Designing a minibinder against a Flammeovirga helix-turn-helix protein

A binder for this site had to handle two kinds of chemistry at once. One part of the surface was polar, with lysines, an arginine and an asparagine that are costly to strip of water unless they find new partners. The other was a greasy helical stretch, rich in leucine, that trailed into a loop at the end of the chain. The target was a helix-turn-helix domain-containing protein from Flammeovirga, possibly just one domain of it, and the binder was a 66-residue miniprotein. All structures here were predicted, and every outcome rests on a computed assessment of the interface rather than a measurement.

Target sequence: MLNNNLQKIEVIINGTKMIIEDQEKIQSITDIILSDTISEKASVLITSQQAADLLGMSRPTLVKLSDNGKIPFTKNGNRRMYYEKDIRAYQLKREQGAKNIGSLVDLSEDLNLEL

Starting binder: SILRKIYIKKVERYLKKIKNEYGGDPIYMEARNYMKKLYKNYKKKGGSAKKLYLLTKYSYYKYFKQ

In silico complex, binder last:
């Protein structure tokens, strides 16, 4: 018995109707569309104070990191503006960095370095 | 003795670079402060300057540079 939950999509190109029933192709197309939607929402520009609040740090700290090339920004006049996606990327890097402290401790013990 | 001084100067340089680049971010500074404690223990009790240098250099390029 056919699985009635399977879907097909219809694409019209220059007046020519195409029906796509291959579930792997449908999933790939769906993933591309969702990725574009997510990327579009992540393009929101925020201020340095808003970026600092998202990262849980002071604005001067955020600005210093930006000036040191750790967080991408653009300038609108004298104001630094940030894409929310770039702030999220920095937070992800910080979360990986927190895991790195364990690896650093392990390495120091392997080298017989003492506190 | 001259090699020990060279290694330790390089350790100090890496610790300063990390603080300058990441100062104020507590997550990155936690790892840097751990290495600073190892450095302080070396200054107090001695040990292998070369191993301390290798750890500090590796950590800088692995975790902090870009």
């Amino acid at each position: 018995m056919l699985n009635n939950n399977l879907q097909k999509i219809e694409v019209i190109i220059n007046g020519t109707k195409m029906i796509i029933e291959d579930q792997e192709k449908i999933q790939s197309i769906t993933d591309i569309i969702l990725s574009d939607t997510i990327s579009e929402k992540a393009s929101v520009l925020i201020t340095s104070q808003q970026a600092a609040d998202l990262l849980g740090m002071s604005r001067p700290t955020l600005v210093k990191l930006s000036d040191n090339g750790k967080i991408p920004f653009t300038k609108n006049g004298n104001r630094r503006m940030y894409y929310e996606k770039d702030i999220r990327a920095y937070q992800l890097k910080r979360e990986q960095g927190a895991k790195n402290i364990g690896s650093l401790v392990d390495l120091s013990e392997d080298l017989n370095l003492e506190l | 003795s001259i090699l020990r001084k060279i290694y330790i100067k390089k350790v100090e340089r890496y610790l300063k670079k990390i603080k300058n680049e990441y100062g104020g971010d507590p997550i990155y500074m936690e790892a840097r402060n751990y290495m600073k404690k190892l450095y302080k223990n070396y200054k107090k009790k001695g040990g292998s300057a070369k191993k301390l240098y290798l750890l500090t250099k590796y950590s800088y390029y692995k975790y902090f540079k870009q």

In the starting model, the binder loop carrying Asn20, Glu21, Tyr22 and Asp25 faced the target's Asn68, Lys70, Tyr90, Lys93 and Arg94. The binder's second and third helices lay along the greasy stretch, where Tyr34, Leu38 and Leu55 met target residues from Leu104 to Leu115. Mutations below are always in the binder, and each variant was compared with the parent sequence, meaning the best design up to that point.

1. G23P/K37L/Y63M increased predicted affinity. In the binder's loop, Gly23 had only grazed the target's Thr61 and Lys64, whereas proline rested against Lys64. Proline offers a small nonpolar ring and restricts the backbone, either of which could help a loop settle. On the third helix, position 63 traded a contact with target Asn100 for one with Ile101, a natural partner for methionine. Leu37, on the second helix, made no lasting contact. The three mutations could not be credited separately here, and all were carried forward.

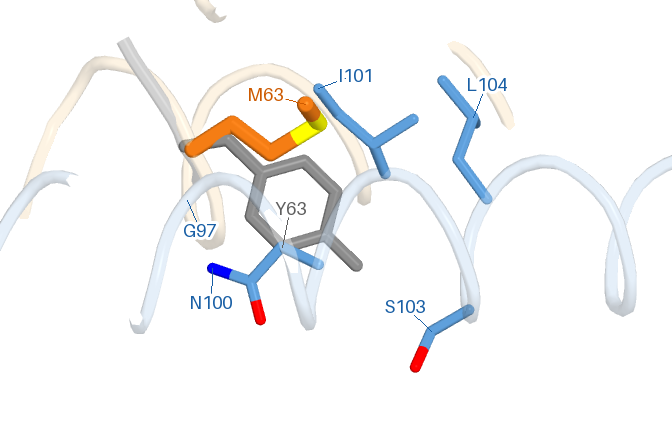
Y63M beside target Gly97, Asn100, Ile101, Ser103 and Leu104, with the old side chain in gray, the new one in orange and target residues in blue. Throughout, dashed lines are the polar contacts of just the one model drawn; the text goes by what most predictions agree on, which may be fewer bonds.

2. E30I/S59M ranked better. Glu30, on the second helix, had no steady partner, but isoleucine reached the target's Ile101. On the third helix, Ser59 had scarcely met target Leu104, and the longer methionine lay against it. Both mutations put hydrocarbon opposite hydrocarbon, a plausible source of the gain, although neither was tried alone. The backbone of binder Tyr22 also picked up a hydrogen bond to target Asn68. This became the parent sequence.

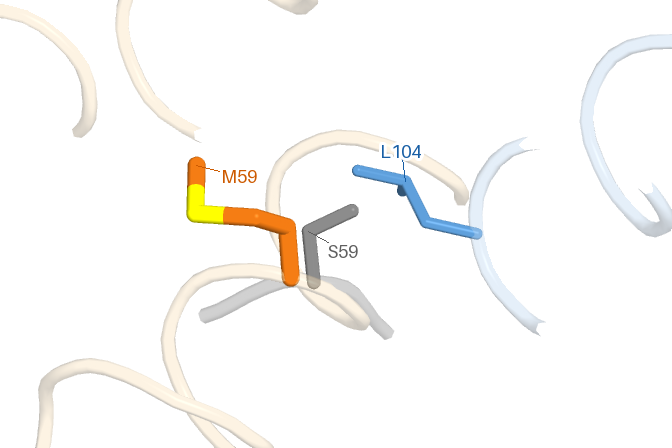
S59M shown with target Leu104.

3. With N20S, predicted affinity fell sharply. Both asparagine and serine made only glancing contact with target Asn68, so the direct contacts did not explain the drop. Nearby, however, binder Tyr22 lost its backbone bond to Asn68 and its contact with Tyr90, and Pro23 slipped off Asn68. Asn20 may have helped shape the loop for its neighbors, and it was retained.

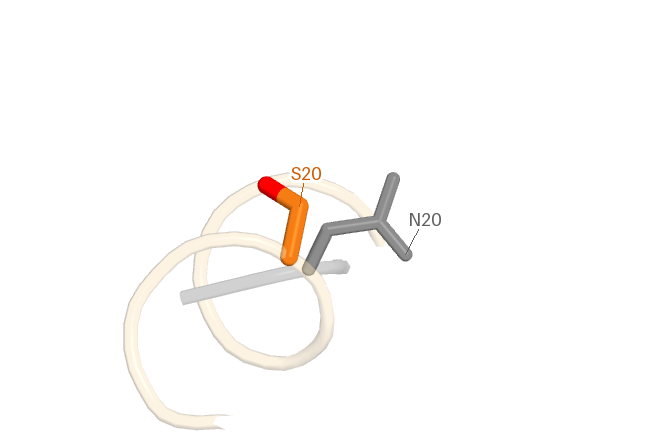
N20S, with no target residue near enough to be drawn.

4. L52Y ranked far worse. Leu52, on the third helix, had only brushed the target's Leu113, and with tyrosine there the complex could not be modelled reliably. So light a contact hardly accounted for the result. Perhaps the larger side chain disturbed the packing of the binder's own helices.

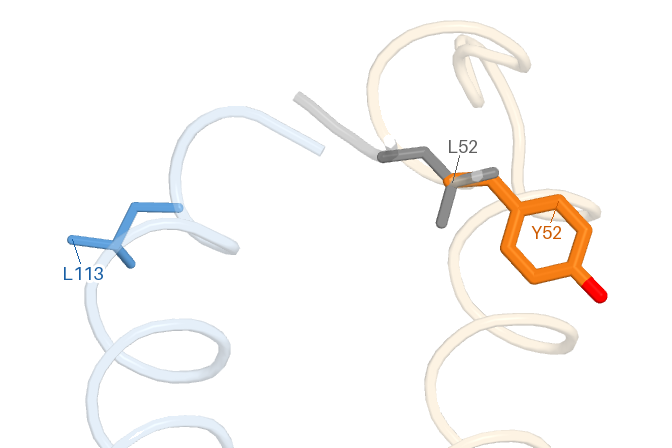
L52Y next to target Leu113.

5. L52F brought a large decrease in predicted affinity. Again, no dependable arrangement of the two chains emerged. Phenylalanine lacks tyrosine's hydroxyl, so that polar group could not be the whole problem. The position appeared to suit leucine's size and shape better than an aromatic ring, and Leu52 stayed.

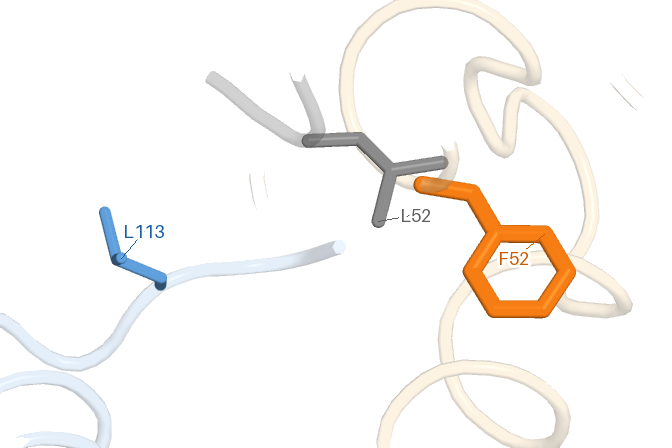
L52F next to target Leu113.

6. P23G, which restored the original glycine, ranked much worse. Proline had been lying against target Lys64 and Asn68, while glycine merely skimmed Thr61 and Lys64. Binder Tyr22 also lost its backbone bond to Asn68, and Asp25 lost touch with target Leu65. This single reversal showed that Pro23 mattered in the parent sequence, probably both as a contact and as a brace for the loop.

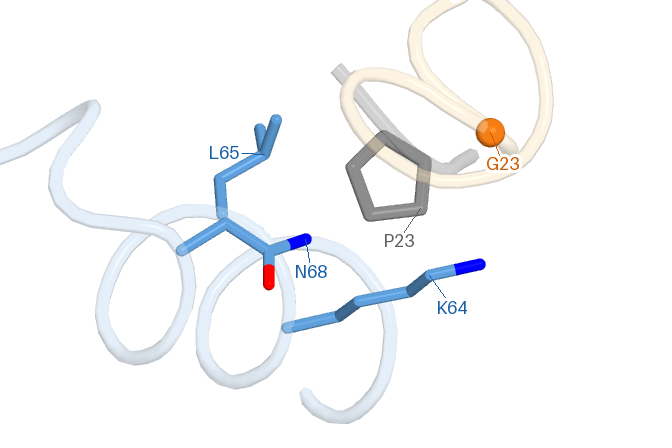
P23G among target Lys64, Leu65 and Asn68.

7. Predicted affinity dropped steeply with Y22Q. The tyrosine had nestled among the target's Leu65, Lys70, Tyr90 and Lys93, hydrogen bonding to Lys93 and, through its backbone, to Asn68. Glutamine kept only faint contact with Asn68 and Lys70, and binder Pro23 came away from its partners too. Lysines have long hydrocarbon stems beneath their charges, which may be why a broad ring with a polar tip suited this patch better than a flexible amide.

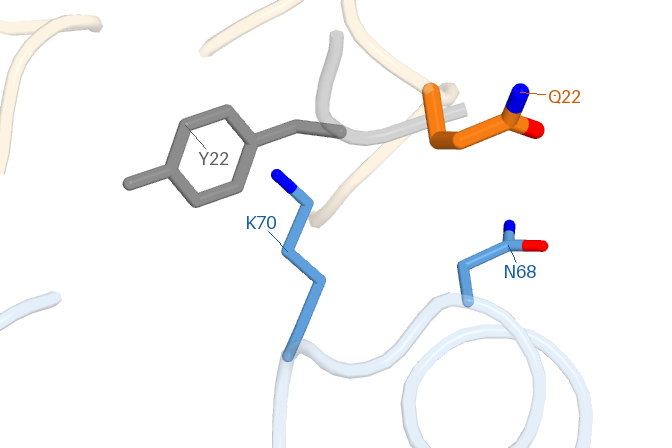
Y22Q with target Asn68 and Lys70, the old binder superimposed on the new pose.

8. M59W left predicted affinity about the same. Where methionine had met target Leu104, tryptophan spread across Ile101, Leu104 and Val105 and hydrogen bonded to Ser108. But binder Tyr34 gave up its own bond to Ser108 and its contact with Leu104, and Met35 lost Leu104 as well. The big ring seemed to take over its neighbors' work without adding much. The parent sequence kept Met59.

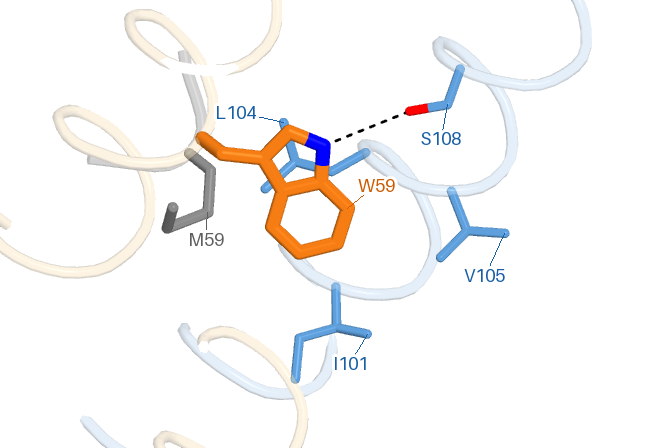
M59W against target Ile101, Leu104, Val105 and Ser108.

9. Y22E/L38I/K45M ranked far below the parent sequence. No reliable complex was predicted, so only the old contacts offered clues. Removing Tyr22 was the obvious suspect, given the result with glutamine, even though glutamate might seem a good match for the target's lysines. However, binder Leu38 had covered target Leu113, Glu114 and Leu115, and isoleucine branches closer to the backbone. Lys45 had no steady partner. The blame could not be divided.

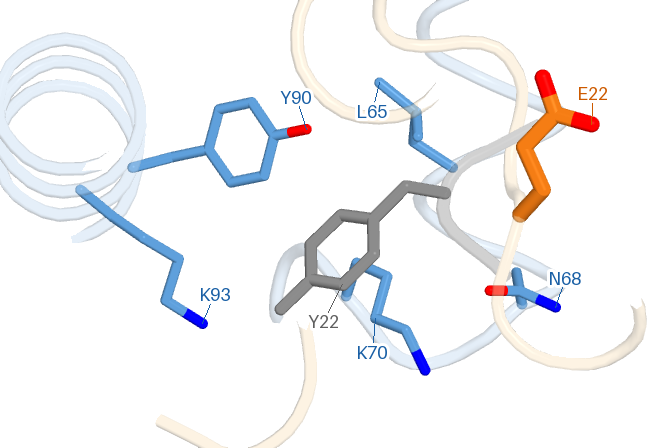
Y22E with target Leu65, Asn68, Lys70, Tyr90 and Lys93, the variant superimposed on the earlier design's pose.

10. For P23A/L52K, predicted affinity decreased greatly, and the binder's placement was too uncertain to interpret. Alanine removed the proline ring that had met target Lys64 and Asn68, while lysine put a charge near target Leu113. Both positions had already proved sensitive on their own, so either mutation might have been enough.

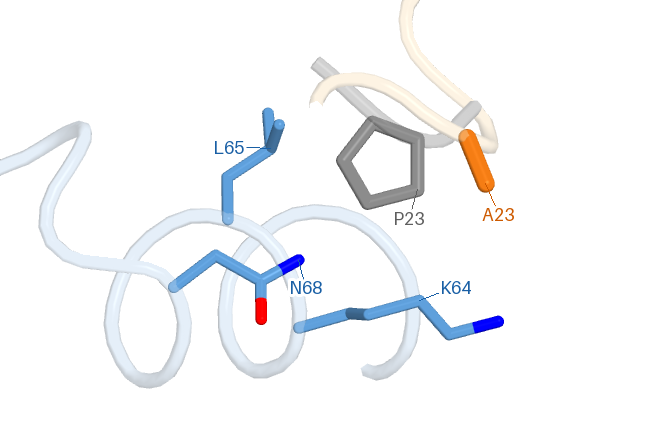
P23A near target Lys64, Leu65 and Asn68.

11. Y42V raised predicted affinity. Tyr42, on the second helix, had made no steady contact, and valine only just reached target Leu113. The more telling changes were next door: binder Leu38 gained target Ser108, and Asn41 settled against Glu114 and hydrogen bonded to the backbone of Leu115. Some contacts were lost, including that of binder Lys51 with Leu113. Removing the bulky ring may have let the target's tail sit more snugly along the helix. Val42 joined the parent sequence.

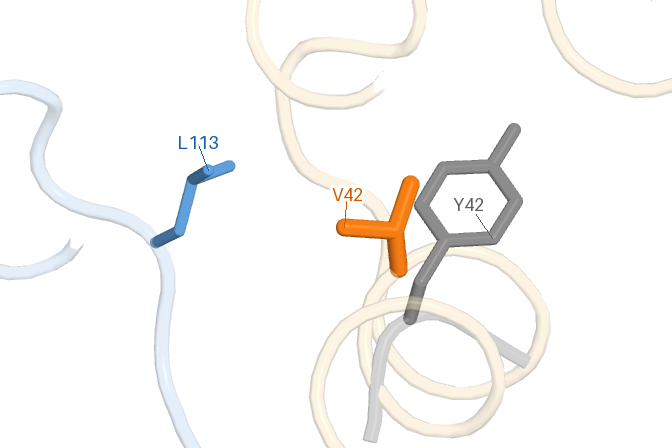
Y42V shown with target Leu113.

12. P26G/Y34Q/K62R ranked much worse, with no trustworthy model of the complex. Tyr34, on the second helix, had covered the target's Leu104, Val105, Ser108 and Leu115 while hydrogen bonding to Ser108. Glutamine can form such a bond but offers far less nonpolar surface. Binder Pro26 had been at the fringe of target Arg94, and Lys62 had rested on Asn100. Losing the tyrosine was a likely cause, though the other mutations could have contributed.

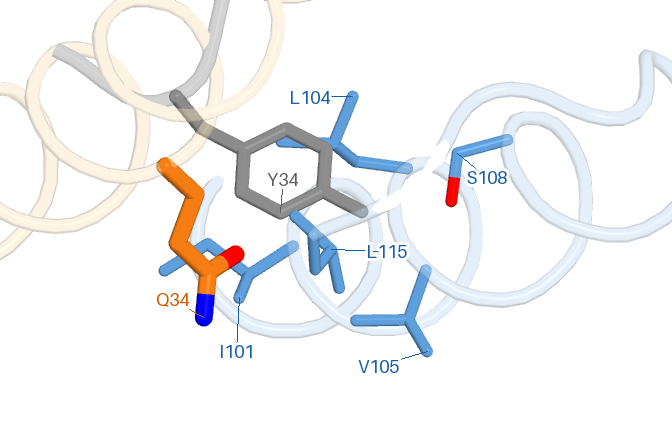
Y34Q amid target Ile101, Leu104, Val105, Ser108 and Leu115.

13. A large fall in predicted affinity followed Y28L/Y34H. Histidine preserved the hydrogen bond to target Ser108 and the contacts with Leu104 and Leu115, but no longer reached Val105. At the other patch, Tyr28 had lightly touched target Tyr90 and Lys93, and leucine leaned on Arg94 instead. Binder Tyr22 meanwhile lost its contacts with Tyr90 and Lys93 and its backbone bond to Asn68. Either mutation could have been responsible, and keeping the Ser108 bond was not enough to offset the changes.

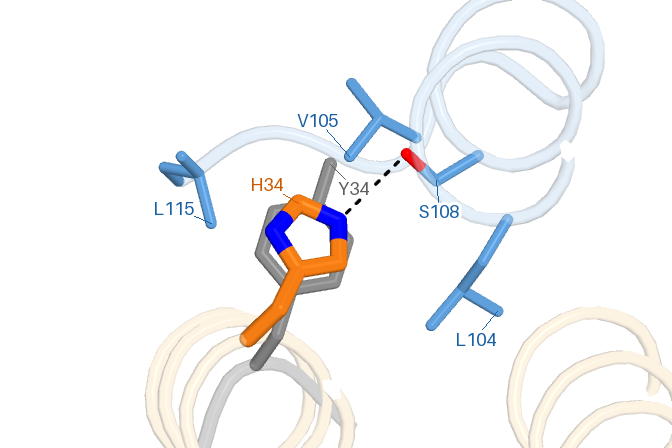
Y34H with target Leu104, Val105, Ser108 and Leu115.

14. P23G/M63F ranked far worse than the parent sequence. Met63 had been lying by target Gly97 and Asn100, and phenylalanine reached Asn100, Ile101 and Leu104, which looked like a good hydrophobic match. Glycine, though, again gave up proline's hold on Lys64 and Asn68, and binder Tyr22 lost much of its grip. Since P23G alone had been very damaging, this variant said little about Phe63 except that it brought no rescue.

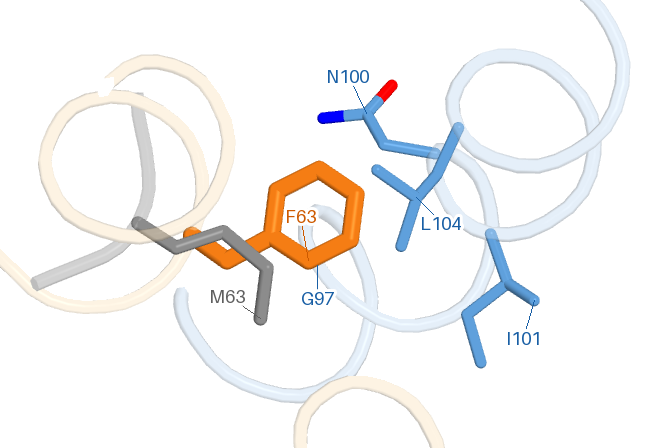
M63F beside target Gly97, Asn100, Ile101 and Leu104.

15. M59F/M63F lowered predicted affinity by a wide margin. Phe59 met the same target residues as methionine had, Asn100 and Leu104, and Phe63 added Ile101 to its contacts with Gly97 and Asn100. The losses appeared on the second helix, where binder Tyr34 and Leu38 let go of target Leu115, and Met35 of Leu104. Two rigid rings a turn apart may have crowded an interface that flexible methionines could adapt to, though neither was tested alone.

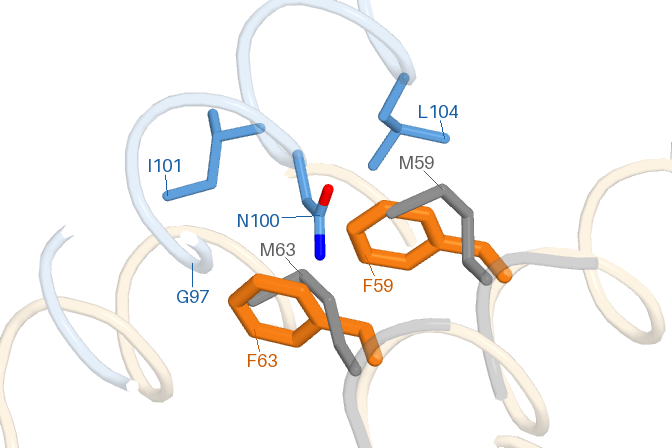
M59F and M63F with target Gly97, Asn100, Ile101 and Leu104.

16. K45D/M59E ranked much worse, and no convincing complex was predicted. Lys45 had sat at the edge of target Glu114 and Leu115, so aspartate could have brought like charges together. Glutamate replaced a methionine that had covered target Asn100 and Leu104, and burying a charge against leucine is usually costly. Either explanation was plausible, and the parent sequence stood.

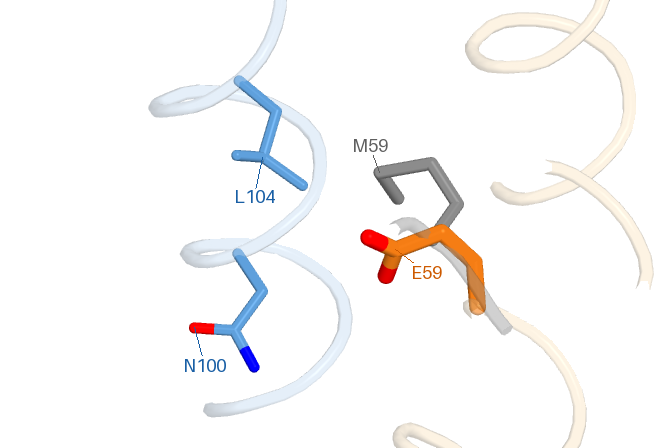
M59E near target Asn100 and Leu104.

The best design was variant 11, which carried G23P/E30I/K37L/Y42V/S59M/Y63M. It ranked far better than the starting binder, and its interface was predicted with confidence.

Final binder: SILRKIYIKKVERYLKKIKNEYPGDPIYMIARNYMKLLYKNVKKKGGSAKKLYLLTKYMYYKMFKQ

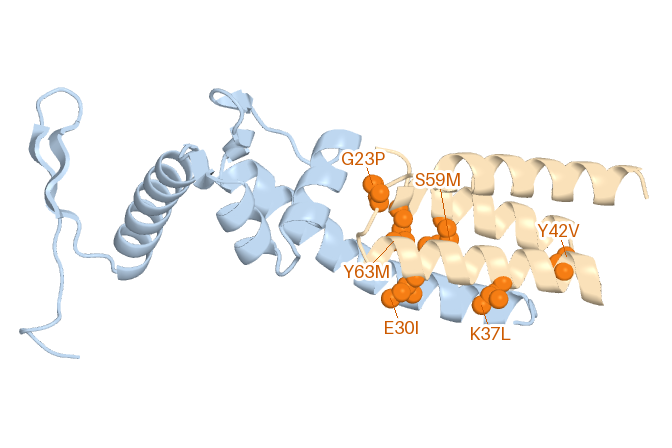
The final complex, with the target in pale blue, the binder in pale orange and side chains that differ from the start as orange spheres.

At the target's polar patch, the predictions favor a firmly shaped binder loop. That means tyrosine at 22 among Leu65, Lys70, Tyr90 and Lys93, proline at 23 against Lys64 and Asn68, and asparagine at 20 beside them. Binder Glu21 and Asp25 supplied salt bridges to Lys70 and Arg94, although neither was varied.

Along the target's greasy stretch, the predictions favor well-fitted nonpolar side chains: binder Ile30 against Ile101, Met59 against Leu104, Met63 by Gly97 and Asn100, and Leu38 and Leu55 reaching toward Leu113. Tyr34 provides both a broad ring and a hydrogen bond to target Ser108, while Asn41 bonds to the backbone of the target's tail, apparently helped by a compact valine at 42.

The models argue against glycine at 23, serine at 20, glutamine at 22 and aromatic rings at 52. Less certainly, because the mutations came in groups, they discourage smaller polar residues at 34, an acid at 59 and paired phenylalanines at 59 and 63. Extra bulk is no sure gain on this target, where a side chain that makes new contacts can cost its neighbors theirs.